The target is an RTX toxin-activating lysine-acyltransferase from an unclassified Duganella, possibly just one domain of it.

Target sequence: MSKSLIVICPKVAPSQKSEAELLGAMVWLWMNSSTHCRCPLEDLHRLLMPAIKTGQFVLALQNDETQQPVGLMTWANLTPEAELRYLQTLDRTLQPRDWEEGDRPWILDIVAPFGDISPLVSAIRHVLPMGSFRSLYHRGHETGLKVQHFKCLGVTKAEQAHYWASRPLPQNFNK

Starting antibody Fv, with heavy (H:) and light (L:) chains each numbered sequentially: VH: EVQLQQSGPELVKPGASVKMSCKASGYTEPIDLAHWVKQKPGQGLEWIGYIDIEEGTTKYNEKFKGKATLTSDKSSSTAYMELSSLTSEDSAVYYCARGISMEYWGQGTLVTVSA VL: DIVMTQSPATLSVTPGDRVSLSCRASQSIRNNLHWYRQKSHESPRLLIKYASSLASGIPSRFSGSGSGSDFTLSINSVEPEDVGVYYCQNTLNQTYTFGSGTKLEIK

Computed backbone of the complex, before any changes:
């Protein structure tokens, strides 16, 4: 299916959708995600509402009359202290204020319950062309998590390398 | 051990061009930026620009745009700098430095511009 | 353009002294500050990267501190081999600006 997507990212262009409409679309995706559908409602205040309040998300909708939500990415701009907590606790101790206080962008979540993640990834790279992000990666049988770096289309490898070299990970994390 | 070998000294006339080289051996880090730095006798250091050895992308100090041209050959791990329209103000030692933070330095190439 | 101001211009010390070299940026550069030493007739050598991280192979008597616009290179116990010119360098936004240098001499 090669349908185009409608992409909502308030950091690029203001959305006309209310916070309740955005939350509804995000919960729709969570509800249909095997890894999210069992999350308690209180997780919305910690994991979705900060994204909505900061505008730090990319929401993809089908480009047809249904405009069904099909993908969501959320990110936070962490301080070194918040990054350490995130790495130690996998998001359980991040507070809403932690989302905007720093200059270390982290993809916190990607949700695409209805198909291939590739269209969402392509949309992120295009809509945030100056972006570079850290993210956690886990292969199912491995213990521990690995940090990977994601770059968008407008960032060179040298720019990405310089940005993150000045923002080192905490010692001994990447073991 | 990383070692940088720069090309030998140049004695040139005003208005000419010169092309110098910087070859790395033992460089194994993922990102290899080749920087060029000018130092006139008894004076400080002035950054000219860099080239990413692998990708070929460049960034220049605005002062040296039009004066310096940076190229590279990734297969030999060699960076080149060409200086054009030479004047006596271009007489200096030119250092090559490699790495994001200029971790490794060559021995310098002396350029003397003399009528 | 970001201006890097080093002080003092020259510092004369006795071996064993603790010394501090100052570098000030004309605007905040966060931690994008690096220190080099250039001995007479030699290439510069990286000492400290990102304000406080000791470069590979550099003795532990060297340390860096500071953030924003005010930075210090410290040598805990100066040795005769530390004679040379010390440069700070800004790298914010991949623009590389060296300070004018501090010459360190032994009395």
């Amino acid at each position: 299916m090669s349908k185009s997507l409608i992409v909502i990212c308030p950091k690029v262009a203001p959305s006309q959708k209310s916070e309740a409409e955005l939350l509804g679309a995000m919960v729709w995706l969570w509800m249909n995600s095997s890894t999210h559908c069992r999350c308690p409602l209180e997780d919305l205040h910690r994991l979705l509402m900060p994204a909505i309040k900061t505008g730090q998300f990319v929401l993809a909708l089908q480009n047809d009359e249904t405009q069904q939500p099909v993908g969501l990415m959320t990110w936070a701009n962490l301080t070194p202290e918040a990054e350490l907590r995130y790495l130690q606790t996998l998001d359980r101790t991040l507070q809403p204020r932690d989302w905007e206080e720093g200059d270390r962008p982290w993809i916190l979540d990607i949700v695409a319950p209805f198909g291939d993640i590739s269209p969402l990834v392509s949309a992120i790279r295009h809509v945030l062309p100056m972006g570079s992000f850290r993210s956690l990666y886990h292969r199912g049988h491995e213990t521990g998590l690995k940090v990977q770096h994601f770059k968008c289309l407008g960032v060179t490898k040298a720019e990405q390398a310089h940005y993150w070299a000045s923002r080192p990970l905490p010692q001994n994390f990447n073991k | 051990e990383v070692q940088l070998q720069q090309s030998g000294p140049e004695l040139v006339k005003p208005g000419a061009s010169v092309k110098m080289s910087c070859k790395a051996s033992g460089y194994t880090e993922p990102i290899d930026l080749a920087h060029w730095v000018k130092q006139k006798p008894g004076q400080g250091l002035e950054w000219i620009g860099y080239i990413d050895i692998e990708e070929g992308t460049t960034k220049y100090n605005e002062k040296f745009k039009g004066k310096a041209t940076l190229t590279s050959d990734k297969s030999s791990s060699t960076a080149y700098m060409e200086l054009s329209s030479l004047t006596s103000e271009d007489s200096a030692v030119y250092y090559c430095a490699r790495g994001i933070s200029m971790e490794y330095w060559g021995q310098g190439t002396l350029v003397t511009v003399s009528a | 353009d970001i201006v890097m101001t080093q002080s003092p211009a020259t510092l004369s010390v006795t071996p064993g002294d603790r010394v501090s070299l100052s570098c000030r940026a004309s605007q905040s550069i966060r931690n994008n500050l690096h220190w080099y030493r250039q001995k007479s007739h030699e290439s510069p050598r990286l000492l400290i990267k990102y304000a406080s991280s000791l470069a590979s192979g550099i003795p532990s008597r060297f340390s860096g501190s500071g953030s924003g616009s005010d930075f210090t290179l410290s040598i805990n116990s100066v040795e005769p081999e530390d004679v040379g010119v010390y440069y700070c360098q800004n790298t914010l936004n991949q623009t590389y600006t060296f300070g004018s240098g501090t010459k360190l001499e032994i009395k």

All structures and binding outcomes here are predictions, with no affinity measurements behind them.

The first variant carries L:Y50R, in CDR-L2, and is predicted to bind much more weakly than the starting design. L:Tyr50 lies against Ala165 and Ser166 on a target helix (residues without a prefix are always the target's). With arginine, the complex cannot be modelled with confidence. A flat ring probably suits these small side chains better than a flexible, charged one does.

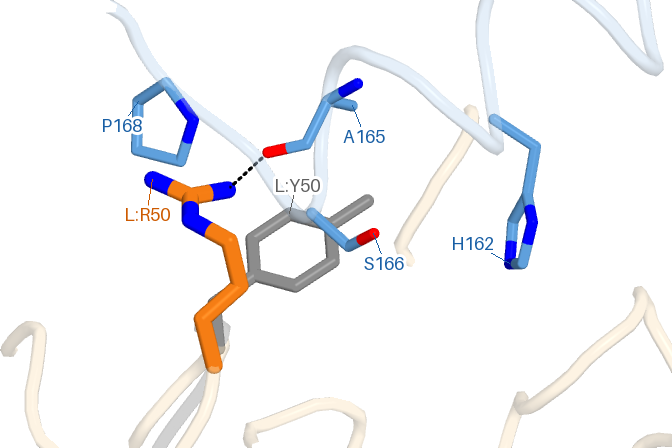
L:Y50R near target His162, Ala165, Ser166 and Pro168, with the old side chain in gray, the new one in orange and the target's residues in blue. The close-ups each come from a single predicted structure, whose polar contacts are dashed; the discussion ignores those that don't recur across predictions.

With L:N93L, in CDR-L3, the antibody is predicted to bind worse than the starting design. L:Asn93 only grazes His162, yet leucine leaves the binding orientation uncertain. So faint a contact does not explain the loss.

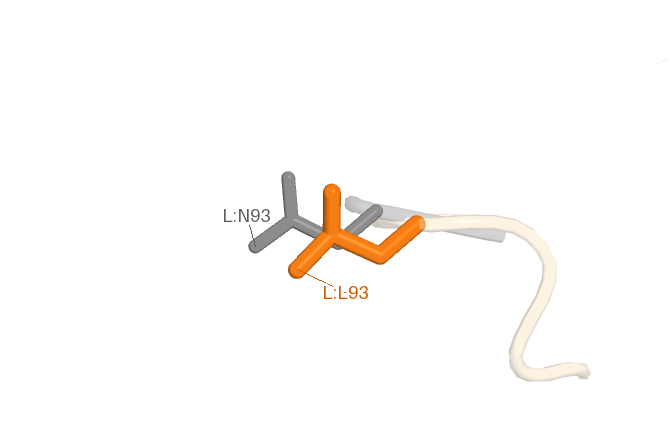
L:N93L, with no target residue near enough to be drawn.

L:Y50D is predicted to bind more weakly than the starting design. Aspartate is too short to cover Ala165 and Ser166 as the tyrosine does, and no reliable placement emerges. Since charges of either sign fare poorly here, the likely problem is exchanging a broad aromatic surface for a group that prefers to stay hydrated.

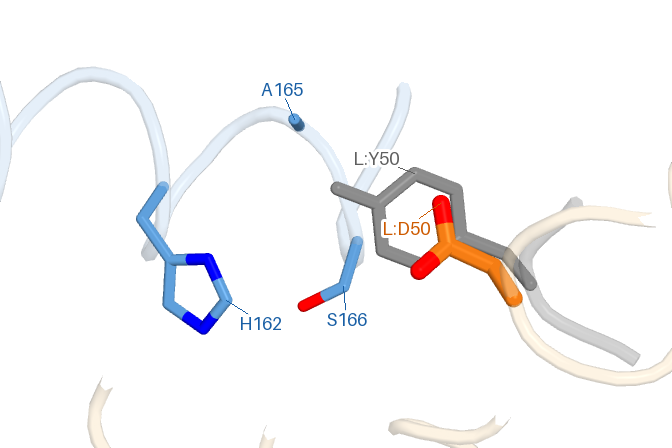
L:Y50D beside target His162, Ala165 and Ser166.

Next comes H:I100L, in CDR-H3, which is predicted to bind more tightly and becomes the best design so far. Leucine rests on Ala161 and His162, just as isoleucine does. The differences appear elsewhere: L:Tyr50 gains a hydrogen bond to His162, while H:Tyr50 eases away from Ala158. Leucine has the same size and nonpolar character but branches one carbon farther from the backbone, which may let the helix settle more comfortably between the two chains.

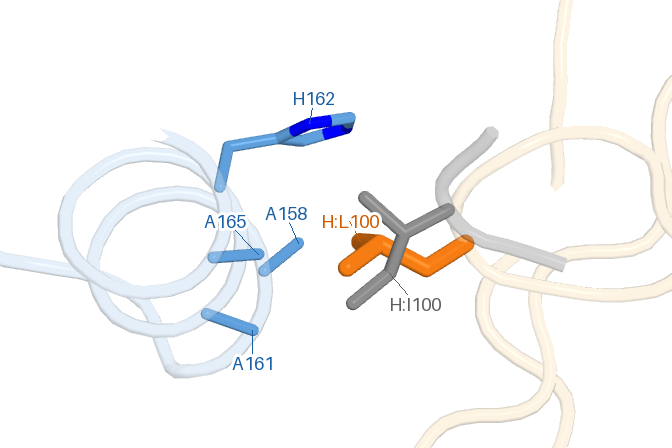
H:I100L among target Ala158, Ala161, His162 and Ala165.

L:Y50R, now on the H:Leu100 background, is predicted to bind far worse than the best design so far. The tyrosine it replaces now hydrogen-bonds to His162 as well as covering Ala165 and Ser166, and arginine again gives no dependable model of the complex. Arginine can donate hydrogen bonds too, but apparently cannot stand in for a hydroxyl held on a rigid ring.

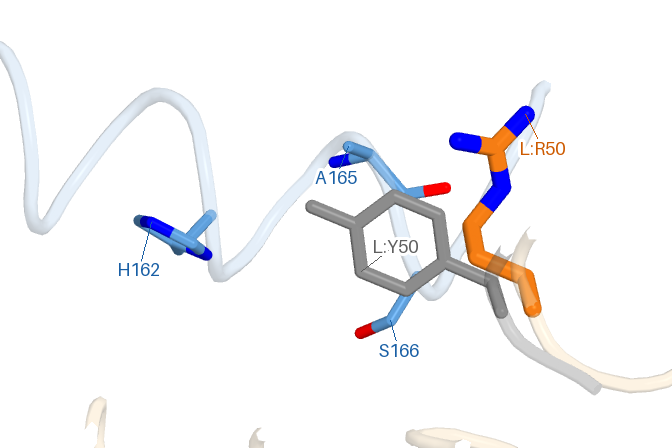
L:Y50R on the H:Leu100 background, with target His162, Ala165 and Ser166.

The substitution H:T57D, in CDR-H2, gives a variant predicted to bind better, and it joins H:Leu100 in the best design so far. Threonine makes no consistent contact with the target, whereas aspartate reaches Thr156, in the loop leading into the helix. A negative charge may also be welcome near the start of a helix and close to Lys157. That is only an inference, since the model shows no salt bridge from the aspartate.

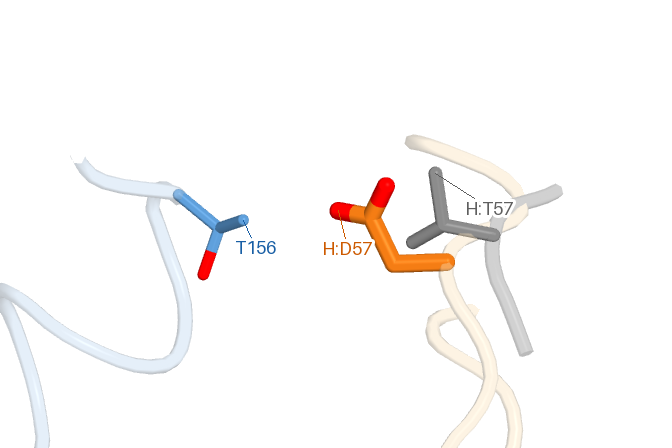
H:T57D next to target Thr156.

In the same loop, H:E55L is predicted to bind much more weakly than the best design so far. H:Glu55 lies along Lys157 and forms a salt bridge with it. Leucine cannot pair with that charge, and the antibody is modelled in a different position, with H:Leu55 against Ile6 and Ile8. Those hydrophobic contacts belong to another binding mode and evidently do not compensate. The salt bridge probably helps hold the antibody at its original site.

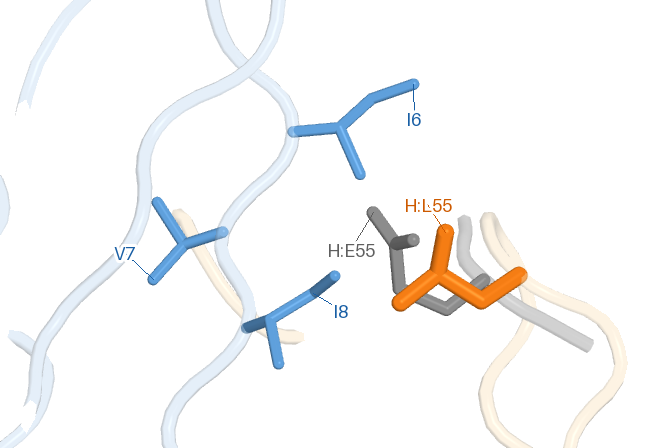
H:E55L with target Ile6, Val7 and Ile8, the old binder superimposed on the new pose.

Back in CDR-H3, the H:L100T variant is predicted to bind far worse. Where leucine covers Ala161 and His162, threonine only brushes Ala161, and H:Ile31 loses its own contact with that alanine. A shorter, partly polar side chain seems to leave this patch underfilled and to loosen the packing next to it.

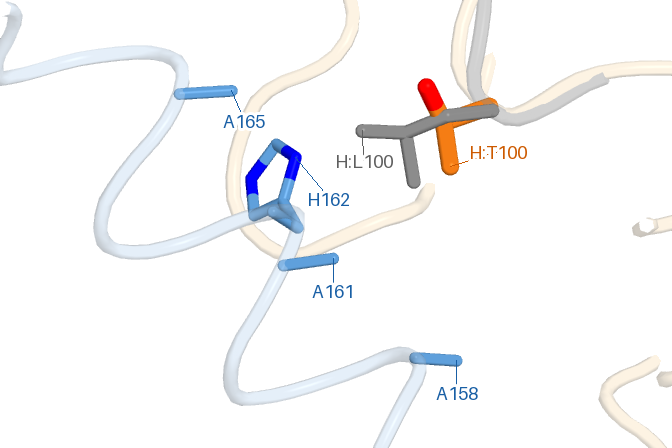
H:L100T among target Ala158, Ala161, His162 and Ala165.

H:E55K reverses a charge and is predicted to bind more weakly than the best design so far. The salt bridge is gone, and a lysine left in place would face the like charge of Lys157. The antibody again relocates, with H:Lys55 touching Ile6 and Ile8 and hydrogen-bonding to the backbone of Val7. That both leucine and lysine displace it suggests that the acidic group is what matters here.

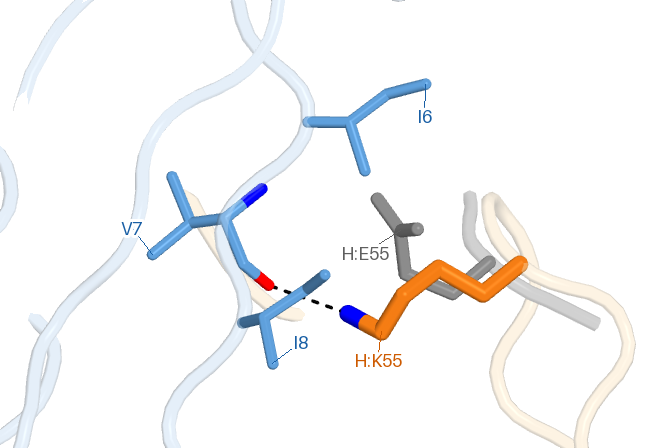
H:E55K with target Ile6, Val7 and Ile8, the old binder overlaid on the new pose.

With H:L100V, the design is predicted to bind much more weakly. Valine keeps the contact with Ala161 but falls short of His162. It resembles threonine in shape without the hydroxyl, so polarity alone cannot account for the earlier loss. Reach is the likelier explanation: isoleucine and leucine both extend to His162, and the two shorter residues do not.

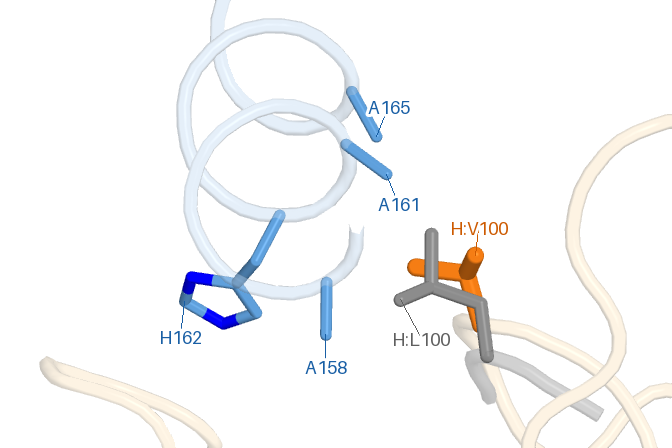
H:L100V among target Ala158, Ala161, His162 and Ala165.

H:Y50I changes the heavy chain's tyrosine in CDR-H2, and this variant is predicted to bind worse. In the best design so far, H:Tyr50 makes only glancing contact with Ala158, and isoleucine makes no lasting contact at all. That difference hardly explains the result. The ring may support neighbouring loops, though the contacts do not show this.

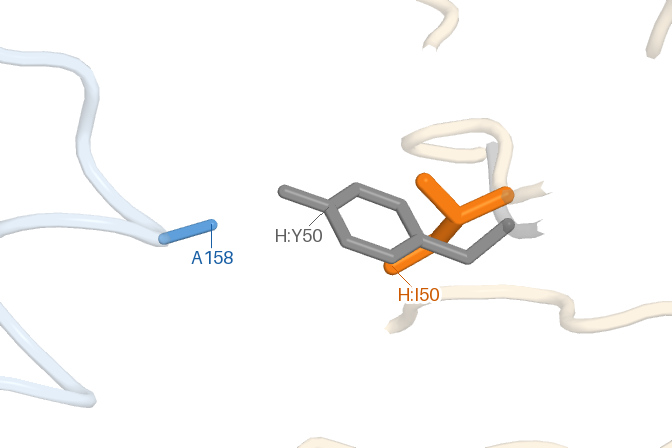
H:Y50I near target Ala158.

In CDR-L1, L:N31F is predicted to bind far worse than the best design so far. L:Asn31 hydrogen-bonds to the backbone of Ser166, at the far end of the helix. Phenylalanine is bulkier and has no polar group to make that bond, and the predicted complex becomes unreliable. A small amide appears better suited to approaching the target's main chain here.

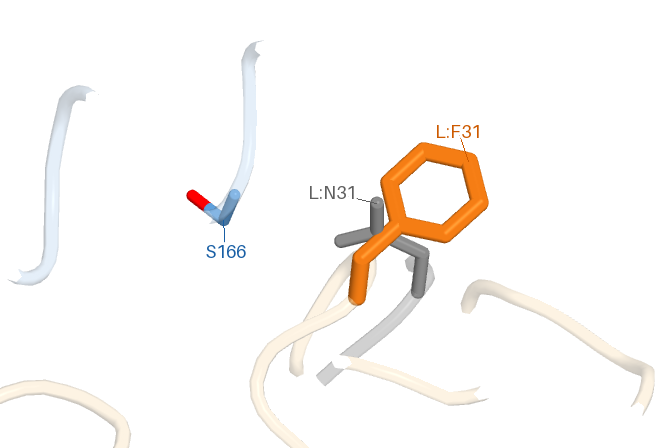
L:N31F near target Ser166.

The CDR-L3 substitution L:Q94M is predicted to bind more tightly, and it is carried forward with H:Leu100 and H:Asp57 as the best design so far. By this stage glutamine lies against Ala158, Glu159 and His162 and hydrogen-bonds to the backbone of Glu159. Methionine gives up that bond but covers the same residues. Meanwhile H:Ile31 gains contact with Ala158 and L:Asn32 forms a hydrogen bond to His162, while H:Glu55 stops packing along Lys157 but keeps the salt bridge. A flexible, nonpolar side chain may mould to this surface at less cost than an amide that must shed its water.

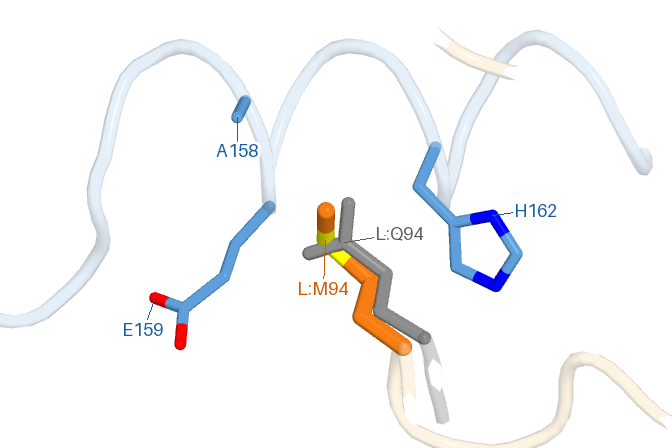
L:Q94M against target Ala158, Glu159 and His162.

The L:N31Y variant is predicted to bind more weakly than this new best design so far. Asparagine's hydrogen bond to the Ser166 backbone gives way to a faint touch from tyrosine. The neighbouring L:Arg30 also loses its hydrogen bonds to Ser166 and its packing against Arg167. Taken with the phenylalanine result, this suggests that a large ring at position 31, even with a hydroxyl, keeps the loop from seating closely.

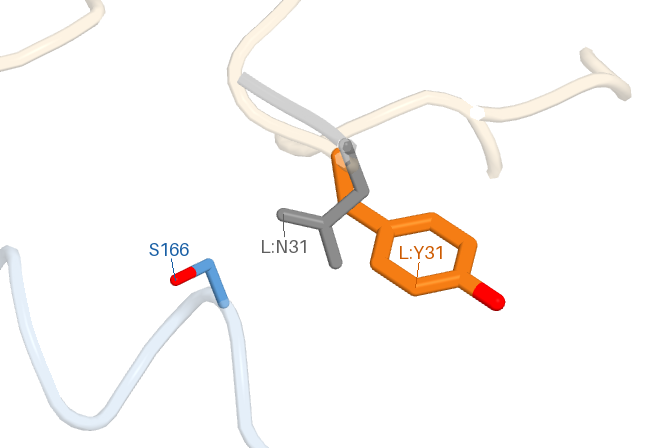
L:N31Y near target Ser166.

L:M94H is predicted to bind worse than the best design so far. Histidine still meets Glu159 and His162 but loses methionine's contact with Ala158. H:Ile31 comes off Ala158 too, and although H:Glu55 regains its packing along Lys157, that apparently does not make up the difference. A stiff, polar ring seems less able than methionine to follow the helix surface.

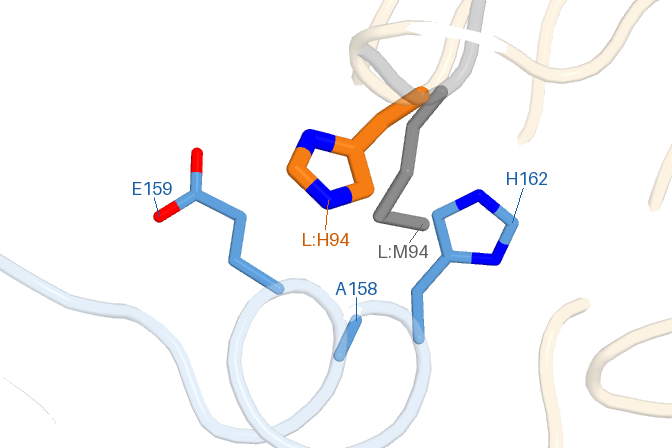
L:M94H with target Ala158, Glu159 and His162.

The best design overall combines H:I100L, H:T57D and L:Q94M. It is predicted to bind much more tightly than the starting design, and its interface is modelled with confidence.

Final sequence: VH: EVQLQQSGPELVKPGASVKMSCKASGYTEPIDLAHWVKQKPGQGLEWIGYIDIEEGDTKYNEKFKGKATLTSDKSSSTAYMELSSLTSEDSAVYYCARGLSMEYWGQGTLVTVSA VL: DIVMTQSPATLSVTPGDRVSLSCRASQSIRNNLHWYRQKSHESPRLLIKYASSLASGIPSRFSGSGSGSDFTLSINSVEPEDVGVYYCQNTLNMTYTFGSGTKLEIK

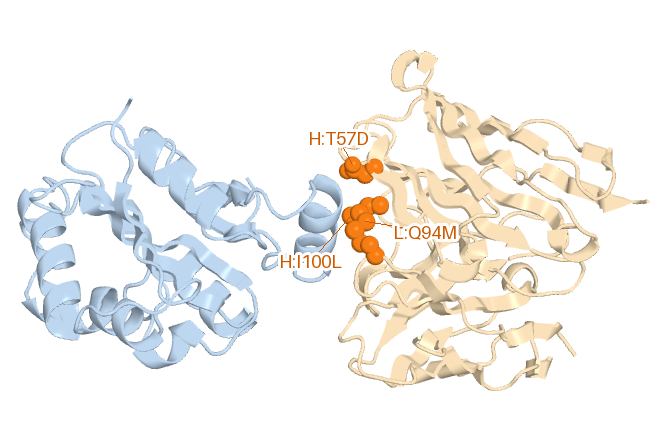
The whole final complex, with the target in pale blue, the binder in pale orange and the side chains that differ from the start as orange spheres.

The predictions favor a binder that covers the helix from Lys157 to Ser166 with nonpolar side chains and secures it with polar contacts. The target's alanines leave a low surface that the antibody has to reach toward. Leucine is the best residue tried at H:100, spanning Ala161 and His162, and methionine is the best at L:94, lying across Ala158, Glu159 and His162. H:Ile31 and H:Leu33 add to the cover around Ala158. L:Tyr50 supplies a ring over Ala165 and Ser166 and hydrogen-bonds to His162, as do L:Asn32 and the backbone of L:Thr91.

At the start of the helix, the predictions favor glutamate at H:55 to pair with Lys157. Aspartate is preferred to threonine at H:57, although its contact with Thr156 is not among those seen in the final model. At the other end, the small, polar L:Asn31 binds the Ser166 backbone. Beside it, L:Arg30 hydrogen-bonds to Ser166 and forms a salt bridge with Asp103, despite lying against the like-charged Arg167; no substitution tests its contribution.

The changes to avoid, by these predictions, are short side chains at H:100, loss of the acid at H:55, a charge at L:50, aromatic bulk at L:31 and histidine at L:94. H:Tyr50 and L:Asn93 are also better kept, since the replacement tried for each is predicted to bind worse even though they make little contact with the target.